Designing a minibinder against Peptidase S41 from the FCB group

Target sequence: MLADHIGYLEITGFHNPVSAFRADLTKQMTLLSGAKAVILDLRNNGGGSPEAVQLISSYFFDRNKPVHLNTLYFRNRDSSTDFYTLQNIEGPDLQSKPLLILTSDYTFSAAEEFTYNMQSLKRATIVGETTGGGAHPVNRHTISEAIVAIIPVGRAINPITKTNWEGVGIKPDVEVDEENALDKAVELLSGS

Starting binder sequence: SNIPTTYIEVLWEESESDDYDGIVRRILDIARALRDGKITLEQAVKRIEEVHPRIKVKVRIEN

Modelled complex:
């Protein structure tokens, strides 16, 4: 929701797009288009799919020029998949909006990919805590109804850094405890 | 009912020289030992991290 010309959106998961998700995403991005700056809150986001990362990221870049976001290498296929921003998506163009991303030590996997891509491309300022450090695509192994093992099948390769955030996480540009990250982000946007 | 789900999230800087299938099999065997009550969660985490020097485990518990 918008406050004092600042748009705020909490994203709690990077789910595969379905009709209902896509329609809600278009609505949310349209609401953000009225703001002078955008805060995306990933503090409670444990990941999701790289396709959702791609889709959401695409709103924040030039639609006339594909941007290389990430490459995923998959050992089971001995192949790589390159992810570029999408040019034919529904909703507003947010490329000119200043973007801040809130993180915590819970922020993980696809949420980290989104964060790392935006940081390495210098598209967003990261405010919060160092993230959890899961840079590899995974398989989910159901052991029982009470136990699931999450095991990597590949790795992310950032086209700028030539590496990823596995095991170390993403250090924020502005380090604050997660409970203070939103207030800090608002303060940073007000000081400009 | 509401049995919390334990997620054993393996963080692994995998390389081409690693015996991927063998390592995965060992991890899953340890997770099954946890399921069967043969070891504690703390023991499972330790044993999984001992499978390979570049493996770390993050545990997440959800309702």
């Amino acid at each position: 929701m918008l406050a004092d010309h600042i748009g705020y959106l909490e994203i709690t998961g990077f789910h595969n797009p379905v009709s209902a998700f896509r329609a809600d995403l278009t609505k949310q991005m349209t609401l953000l288009s009225g703001a002078k700056a955008v805060i995306l809150d990933l503090r409670n986001n444990g990941g999701g799919s790289p396709e959702a990362v791609q889709l959401i990221s695409s709103y924040f870049f030039d639609r006339n020029k594909p941007v290389h976001l990430n490459t995923l290498y998959f050992r089971n296929r001995d192949s790589s998949t390159d992810f570029y921003t999408l040019q034919n998506i529904e909703g507003p163009d947010l490329q000119s909006k200043p973007l801040l991303i809130l993180t915590s030590d819970y922020t993980f996997s696809a949420a980290e990919e989104f964060t790392y891509n935006m940081q390495s491309l210098k598209r967003a300022t990261i405010v919060g805590e160092t993230t959890g450090g899961g840079a590899h695509p995974v398989n989910r192994h159901t052991i029982s109804e009470a136990i699931v093992a999450i095991i990597p099948v590949g790795r992310a390769i950032n086209p700028i850094t030539k590496t990823n955030w596995e095991g170390v996480g993403i250090k924020p540009d502005v380090e604050v405890d997660e409970e203070n990250a939103l207030d800090k982000a608002v303060e940073l946007l007000s000081g400009s | 009912s509401n049995i919390p789900t334990t997620y054993i999230e393996v963080l692994w800087e995998e390389s081409e020289s690693d015996d991927y299938d063998g390592i995965v099999r060992r991890i899953l065997d340890i997770a099954r030992a946890l399921r069967d009550g043969k070891i504690t969660l703390e023991q499972a985490v330790k044993r999984i991290e001992e499978v390979h020097p570049r493996i770390k485990v993050k545990v997440r518990i959800e309702n």

Every structure and every effect on binding described here is computed by a predictive model, not measured.

1. Problem: How do E9P and V10Y, in the binder's first strand, affect the starting design? Solution: The result is a large predicted loss. Originally, binder E9 rests against target I150, while V10 forms a backbone hydrogen bond with I150 and touches target I151 and P152. The model cannot place the mutant reliably. Proline may distort the strand, or tyrosine may crowd the site. The start remains the working design.

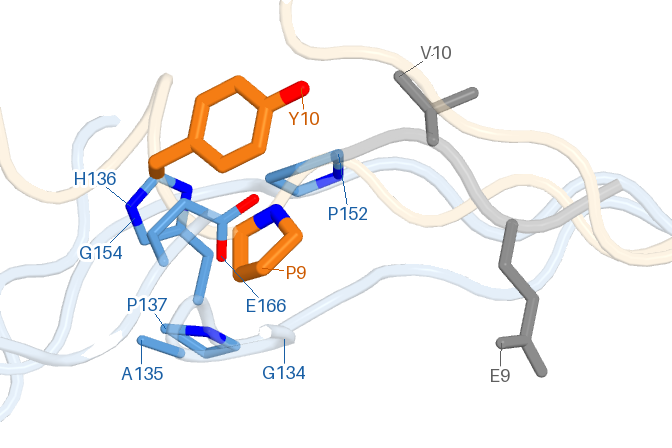
V10Y and E9P laid onto the earlier pose near target H136, P152 and E166, with old side chains gray, new ones orange and target residues blue. The close-ups each come from a single predicted structure, whose polar contacts are dashed; the text follows the consensus of the predictions, so the two can differ.

2. Problem: What follows from the binder changes T5I, T6I and W12G? Solution: Predicted binding is essentially unchanged, and the mutant is not kept. Strand position 6 still bonds to target A146 and V148 through its backbone, which needs no particular side chain. In the following loop, glycine 12 keeps a hydrogen bond to target H136 but gives up E166 and P152. A new bond from binder S17 to target R75 may compensate.

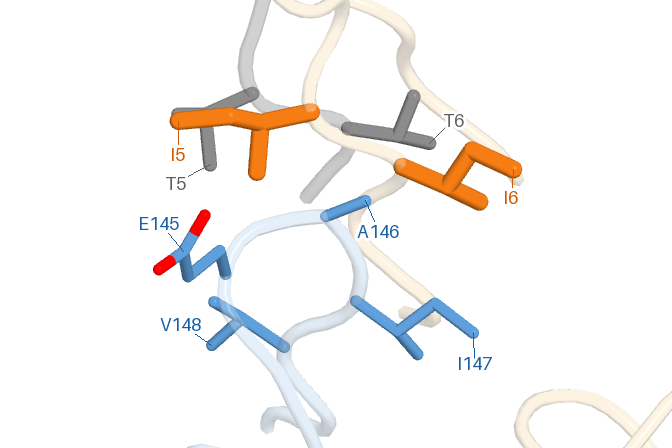
T6I and T5I beside target E145, A146, I147 and V148.

3. Problem: What do E9Y in the binder's first strand and E13D in its loop do? Solution: They give a large predicted gain and enter the working design. Y9 lies against target F108 as well as I150, a nonpolar pair that plausibly suits a ring better than a carboxylate. D13 forms a salt bridge with target R155, whereas E13 only grazed H136 and E166. Binder L11 and K56 also gain contacts with target G167. Neither change can be credited alone.

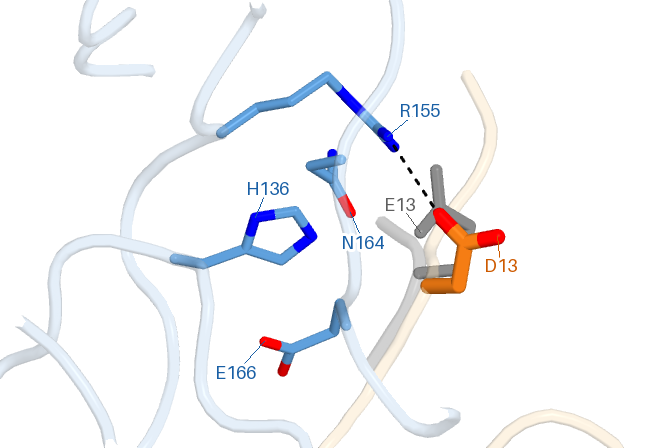
E13D among target H136, R155, N164 and E166.

4. Problem: How does the binder fare with Y20N in its helix and K56Y in its second strand? Solution: Predicted binding is greatly reduced, so both are dropped. N20 still touches target R75 but lacks tyrosine's hydrogen bond to the backbone of target P152, probably because it is too short. Y56 loses the hydrogen bond and packing that lysine made with target G167. Either loss could matter.

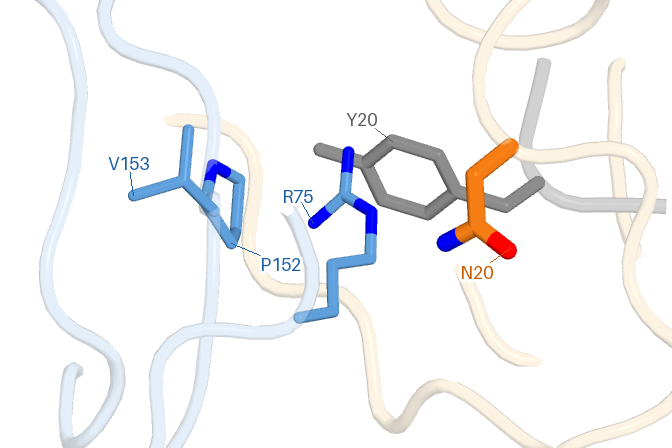
Y20N near target R75, P152 and V153.

5. Problem: Suppose the binder takes E14K in the loop and K58W in the second strand. What happens? Solution: This mutant is expected to be a weaker binder and is set aside. E14's salt bridge and backbone bond to target R155 disappear, as does binder D13's bridge, although binder E16 gains one. A positive lysine may be unwelcome near that arginine. W58 trades target G132 for Y106 and F108, while binder R60 loses its contact with F108.

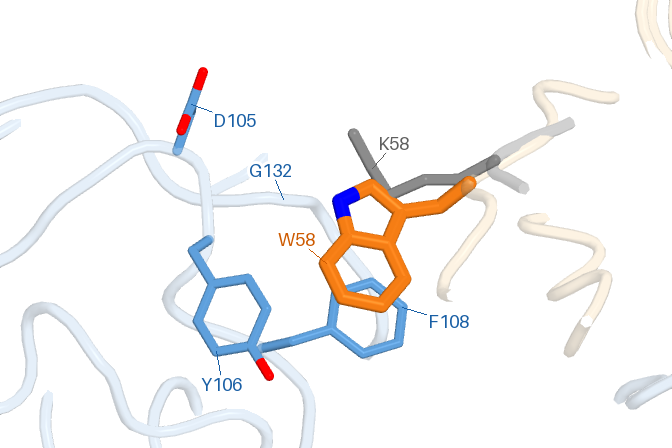
K58W beside target D105, Y106, F108 and G132.

6. Problem: What is the effect of I8M and Y9I in the binder's first strand? Solution: The pair is predicted to diminish binding, and the working design stands. M8 retains the backbone bonds to target V148 and I150, and I9 still meets target F108 and I150. The contacts do not explain the loss, though a ring at position 9 may fit F108 better than a branched chain does.

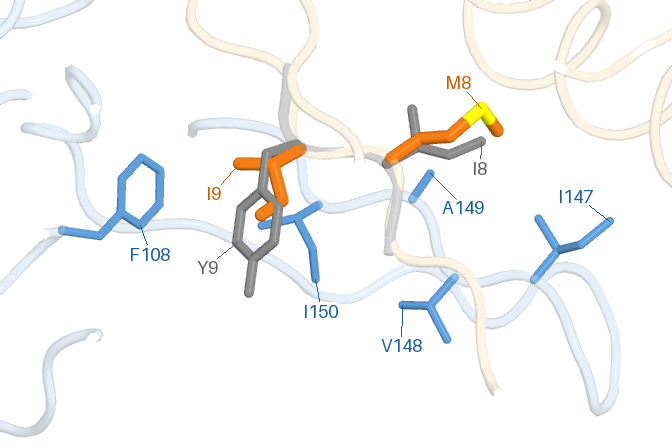
I8M and Y9I with target F108, V148, A149 and I150.

7. Problem: How do the binder strand changes V10L and E62Q turn out? Solution: They bring a predicted loss and are not kept. L10 preserves the backbone bond to target I150 and contact with I151, but no longer meets P152. Binder I27 also loses target I151, suggesting that the longer leucine disturbs a snug fit shared by strand and helix. Position 62 gives up only a glancing contact with target Y106.

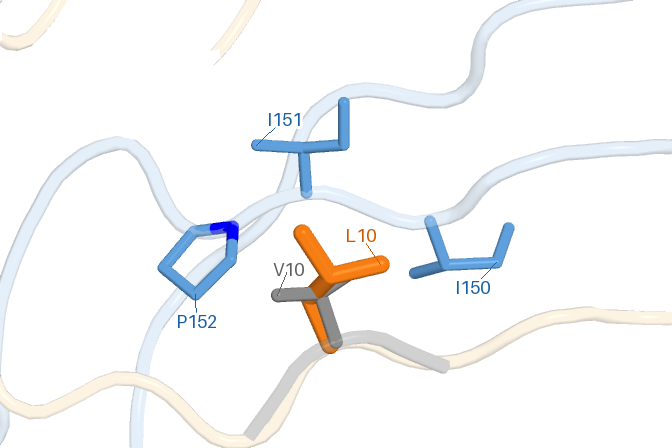
V10L against target I150, I151 and P152.

8. Problem: What happens when the binder carries L11Q and K56F? Solution: It is less likely to bind, by the model, and both changes are discarded. L11 nestles against target F108, G133 and G167, whereas glutamine only skims that area. F56 has no side-chain donor to replace lysine's hydrogen bond to the target G167 backbone. This patch appears to favor a nonpolar group from position 11 and an amine from 56.

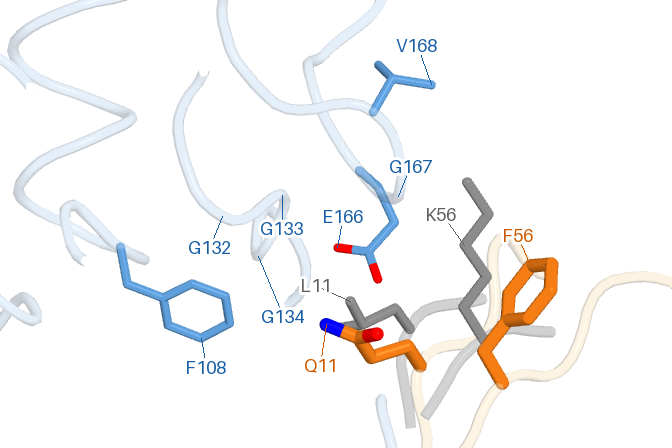
L11Q and K56F near target F108, G133, E166 and G167.

9. Problem: Where do Y7F in the first strand and E14Q in the loop leave the binder? Solution: Predicted binding is improved, and this becomes the working design. F7 touches target I150 in addition to V148, consistent with a nonpolar ring suiting nonpolar neighbors. Q14 exchanges the links to target R155 for a hydrogen bond to the G154 backbone, and binder D13 gains one to target H136. The credit is unresolved, but a salt bridge from position 14 seems dispensable.

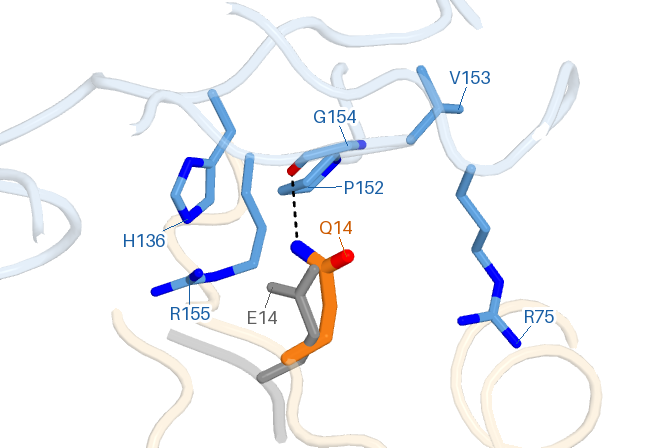
E14Q near target H136, G154 and R155.

10. Problem: What comes of L28P and L34F in the binder's helix, together with K58Q? Solution: Predicted binding is reduced, so none is carried forward. P28 keeps target I151 but loses H141, and proline may also bend the helix. F34 touches target I147 as leucine did, while Q58 hydrogen bonds to the backbone of target G132, where lysine simply packed. Proline is a reasonable suspect, though it is not tested alone.

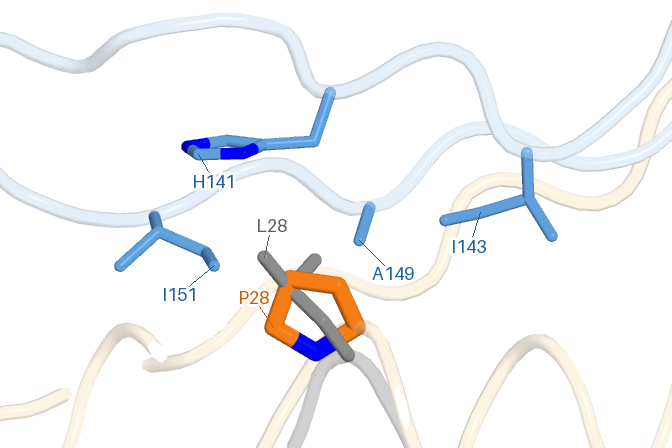
L28P facing target H141, I143, A149 and I151.

11. Problem: How does a mutant with T5W and K58H, one in each binder strand, compare? Solution: It shows a predicted loss and is left behind. W5 lies against target E145, A146 and V148, which threonine only brushed. H58 contacts target F108 in place of G132. The contacts offer no clear cause, but they show that touching more of the target does not guarantee a better prediction.

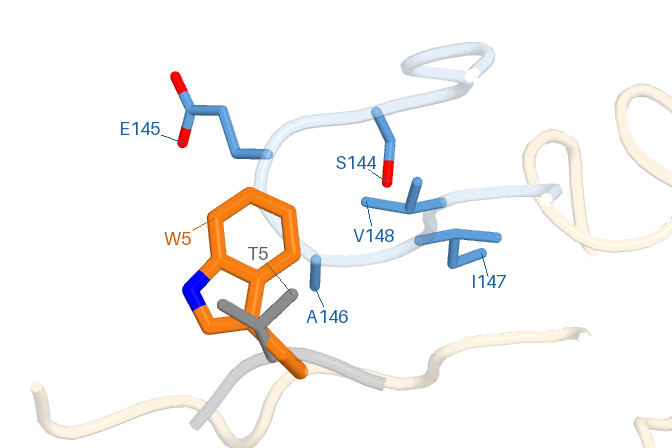
T5W beside target E145, A146 and V148.

12. Problem: What do F7Y, W12R and I27D do to the binder? Solution: They are predicted to diminish binding sharply and are rejected. Beforehand, binder F7 meets target V148 and I150, W12 bonds to target E166, and I27 leans on target I151. Afterward, no dependable bound arrangement emerges. Tyrosine 7 was tolerated earlier, so the new charges are likelier causes, perhaps especially aspartate on the helix's nonpolar face.

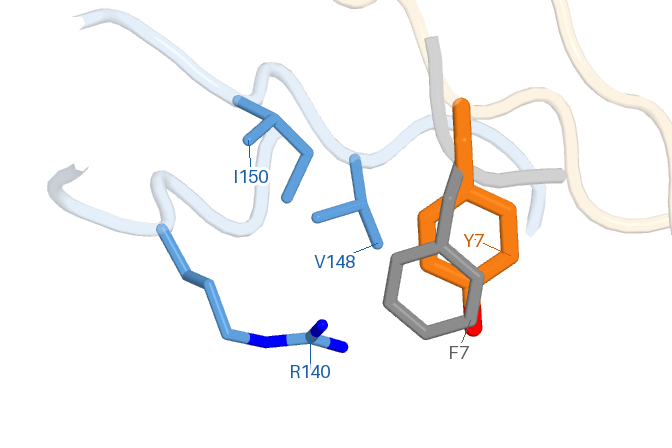
F7Y near target R140, V148 and I150.

13. Problem: How do the binder loop changes I3W and W12N affect the prediction? Solution: The mutant is expected to be a much weaker binder and is not adopted. W3 loses isoleucine's faint contacts with target E145 and A146. N12 keeps the backbone bond to target E166 and also packs against it. Nearby, however, binder D13 loses target H136 and E166, and binder L11 loses target F108. The loop may have rearranged, but the size of the loss is not fully explained.

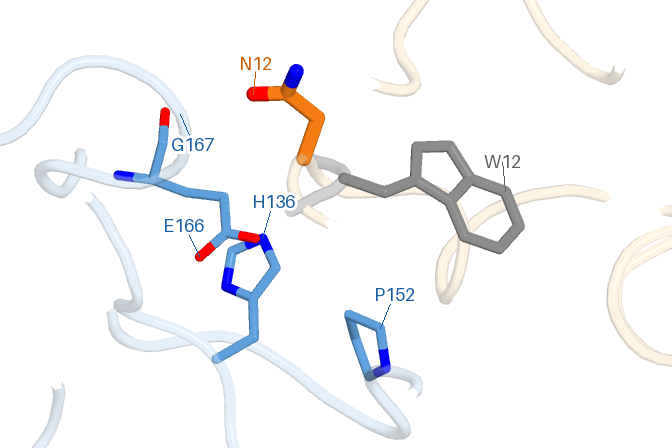
W12N among target H136, P152, E166 and G167.

14. Problem: What results from T6A, S15E and D21E, in the binder's strand, loop and helix respectively? Solution: Together they are predicted to boost binding, and all three join the working design. A6 keeps the backbone bonds to target A146 and V148, and neighboring binder T5 now settles against A146. Positions 15 and 21 have no lasting target contact before or after, so the contacts explain little of the gain.

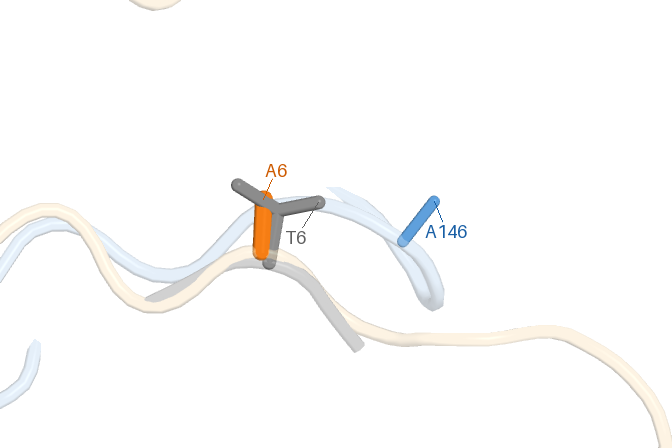
T6A beside target A146.

15. Problem: How does the binder respond to L11K in its first strand and R32K in its helix? Solution: A large predicted loss follows, and the working design stays. K11 only grazes the area around target F108 and G133 where leucine packed, and binder W12 and D13 lose their contacts with target E166. Position 32 remains at the fringe of target I143. As with L11Q, the likely trouble is a polar group at a site suited to leucine.

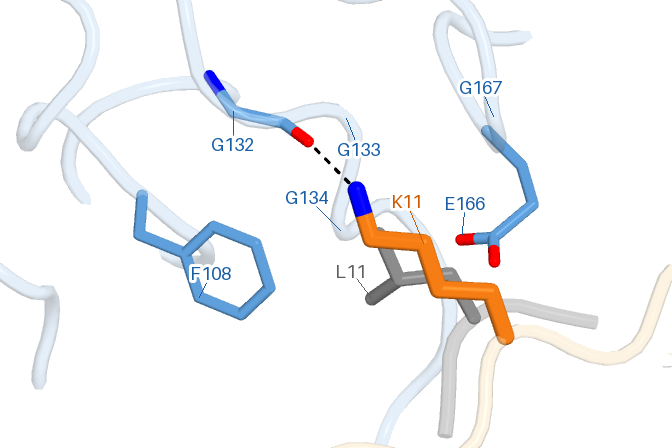
L11K near target F108, G133, E166 and G167.

16. Problem: What is the outcome of the binder changes A6L and K56R? Solution: By the model, this mutant is less likely to bind, and it is dropped. L6 maintains the backbone pairing with target A146 and V148, though binder T5 loses target E145 and A146. R56 keeps the positive charge but not the hydrogen bond or packing with target G167. Lysine's geometry may therefore matter beyond its charge.

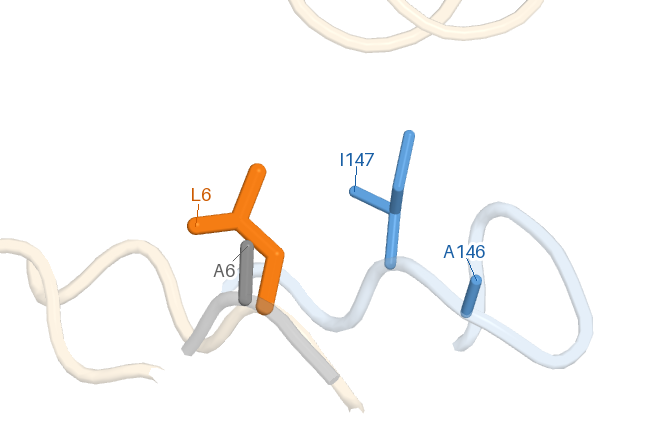
A6L next to target A146 and I147.

17. Problem: What do T5I and W12G do in the present working design? Solution: Predicted binding is reduced, and neither is kept. Isoleucine lacks threonine's hydroxyl, and position 5 loses its hydrogen bond to the target E145 backbone. G12 still bonds to target E166, but binder V10 loses target P152 and binder Q14 loses its bond to target G154. Both changes appeared in the neutral second mutant, so their cost seems to depend on the surrounding sequence.

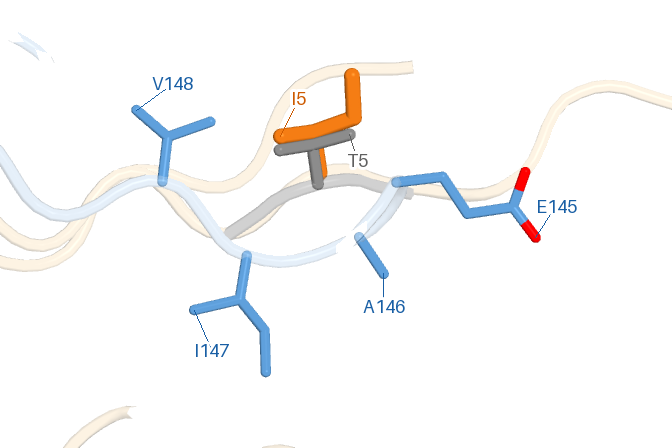
T5I alongside target E145, A146, I147 and V148.

18. Problem: How do A6K in the binder's first strand and L34I in its helix fare? Solution: Predicted binding is about the same, and the working design is retained. K6 preserves the backbone bonds to target A146 and V148, and I34 still touches target I147. Binder T5 loses target E145 and A146, and binder L11 loses target F108, while binder I8 gains target I147. Since T5's contacts can go with little net cost, K56R looks the likelier cause in mutant 16.

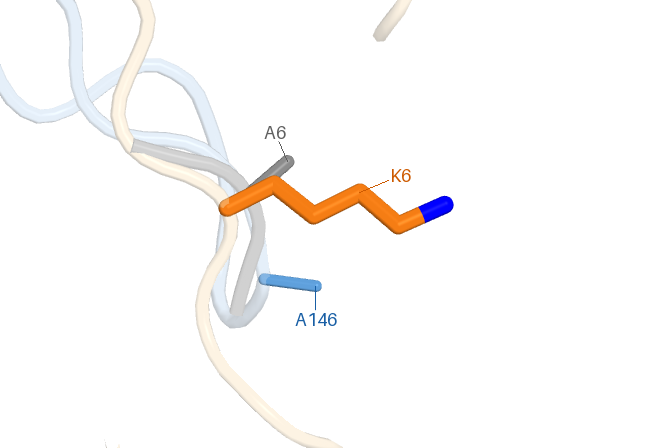
A6K beside target A146.

The best design comes from mutant 14 and carries T6A, Y7F, E9Y, E13D, E14Q, S15E and D21E. It shows a large predicted gain over the start, and its interface is modelled with confidence.

Final binder sequence: SNIPTAFIYVLWDQEESDDYEGIVRRILDIARALRDGKITLEQAVKRIEEVHPRIKVKVRIEN

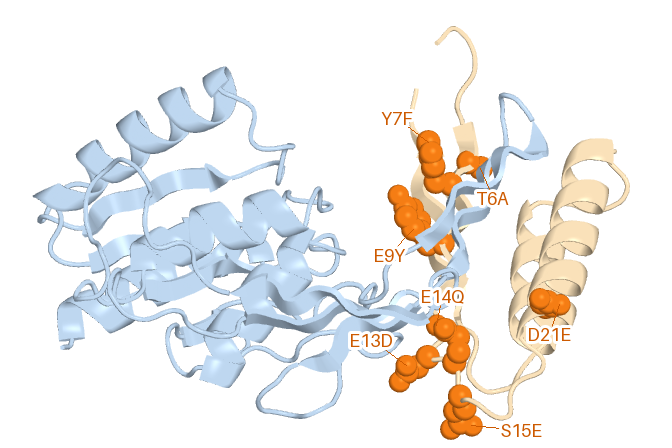
The whole final complex, with the target pale blue, the binder pale orange and side chains that differ from the start as orange spheres.

The predictions favor a binder strand whose positions 6, 8 and 10 pair through the backbone with target A146, V148 and I150. Position 6 accepts varied side chains. Along the strand, the favored set is aromatic F7 and Y9 over target V148, I150 and F108, compact V10 against target I151 and P152, and nonpolar L11 beside target F108, G133 and G167.

In the binder's loop, they favor retaining W12, with a short acidic D13 for target R155 and H136 and a neutral, polar Q14 for target G154. The helix offers Y20 to target R75 and P152, and nonpolar residues at 24, 27, 28, 31 and 34 to target I151, H141, I143 and I147. On the second strand, K56 bonds to target G167, with K58 against target G132 and R60 against target Y106 and F108.

Because the changes come in groups, the warnings are inferences. The predictions disfavor proline in the binder's pairing strand or helix, larger residues at 10, polar or charged ones at 11, an acid at 27, a positive charge at 14, and the tested replacements of Y20 and K56.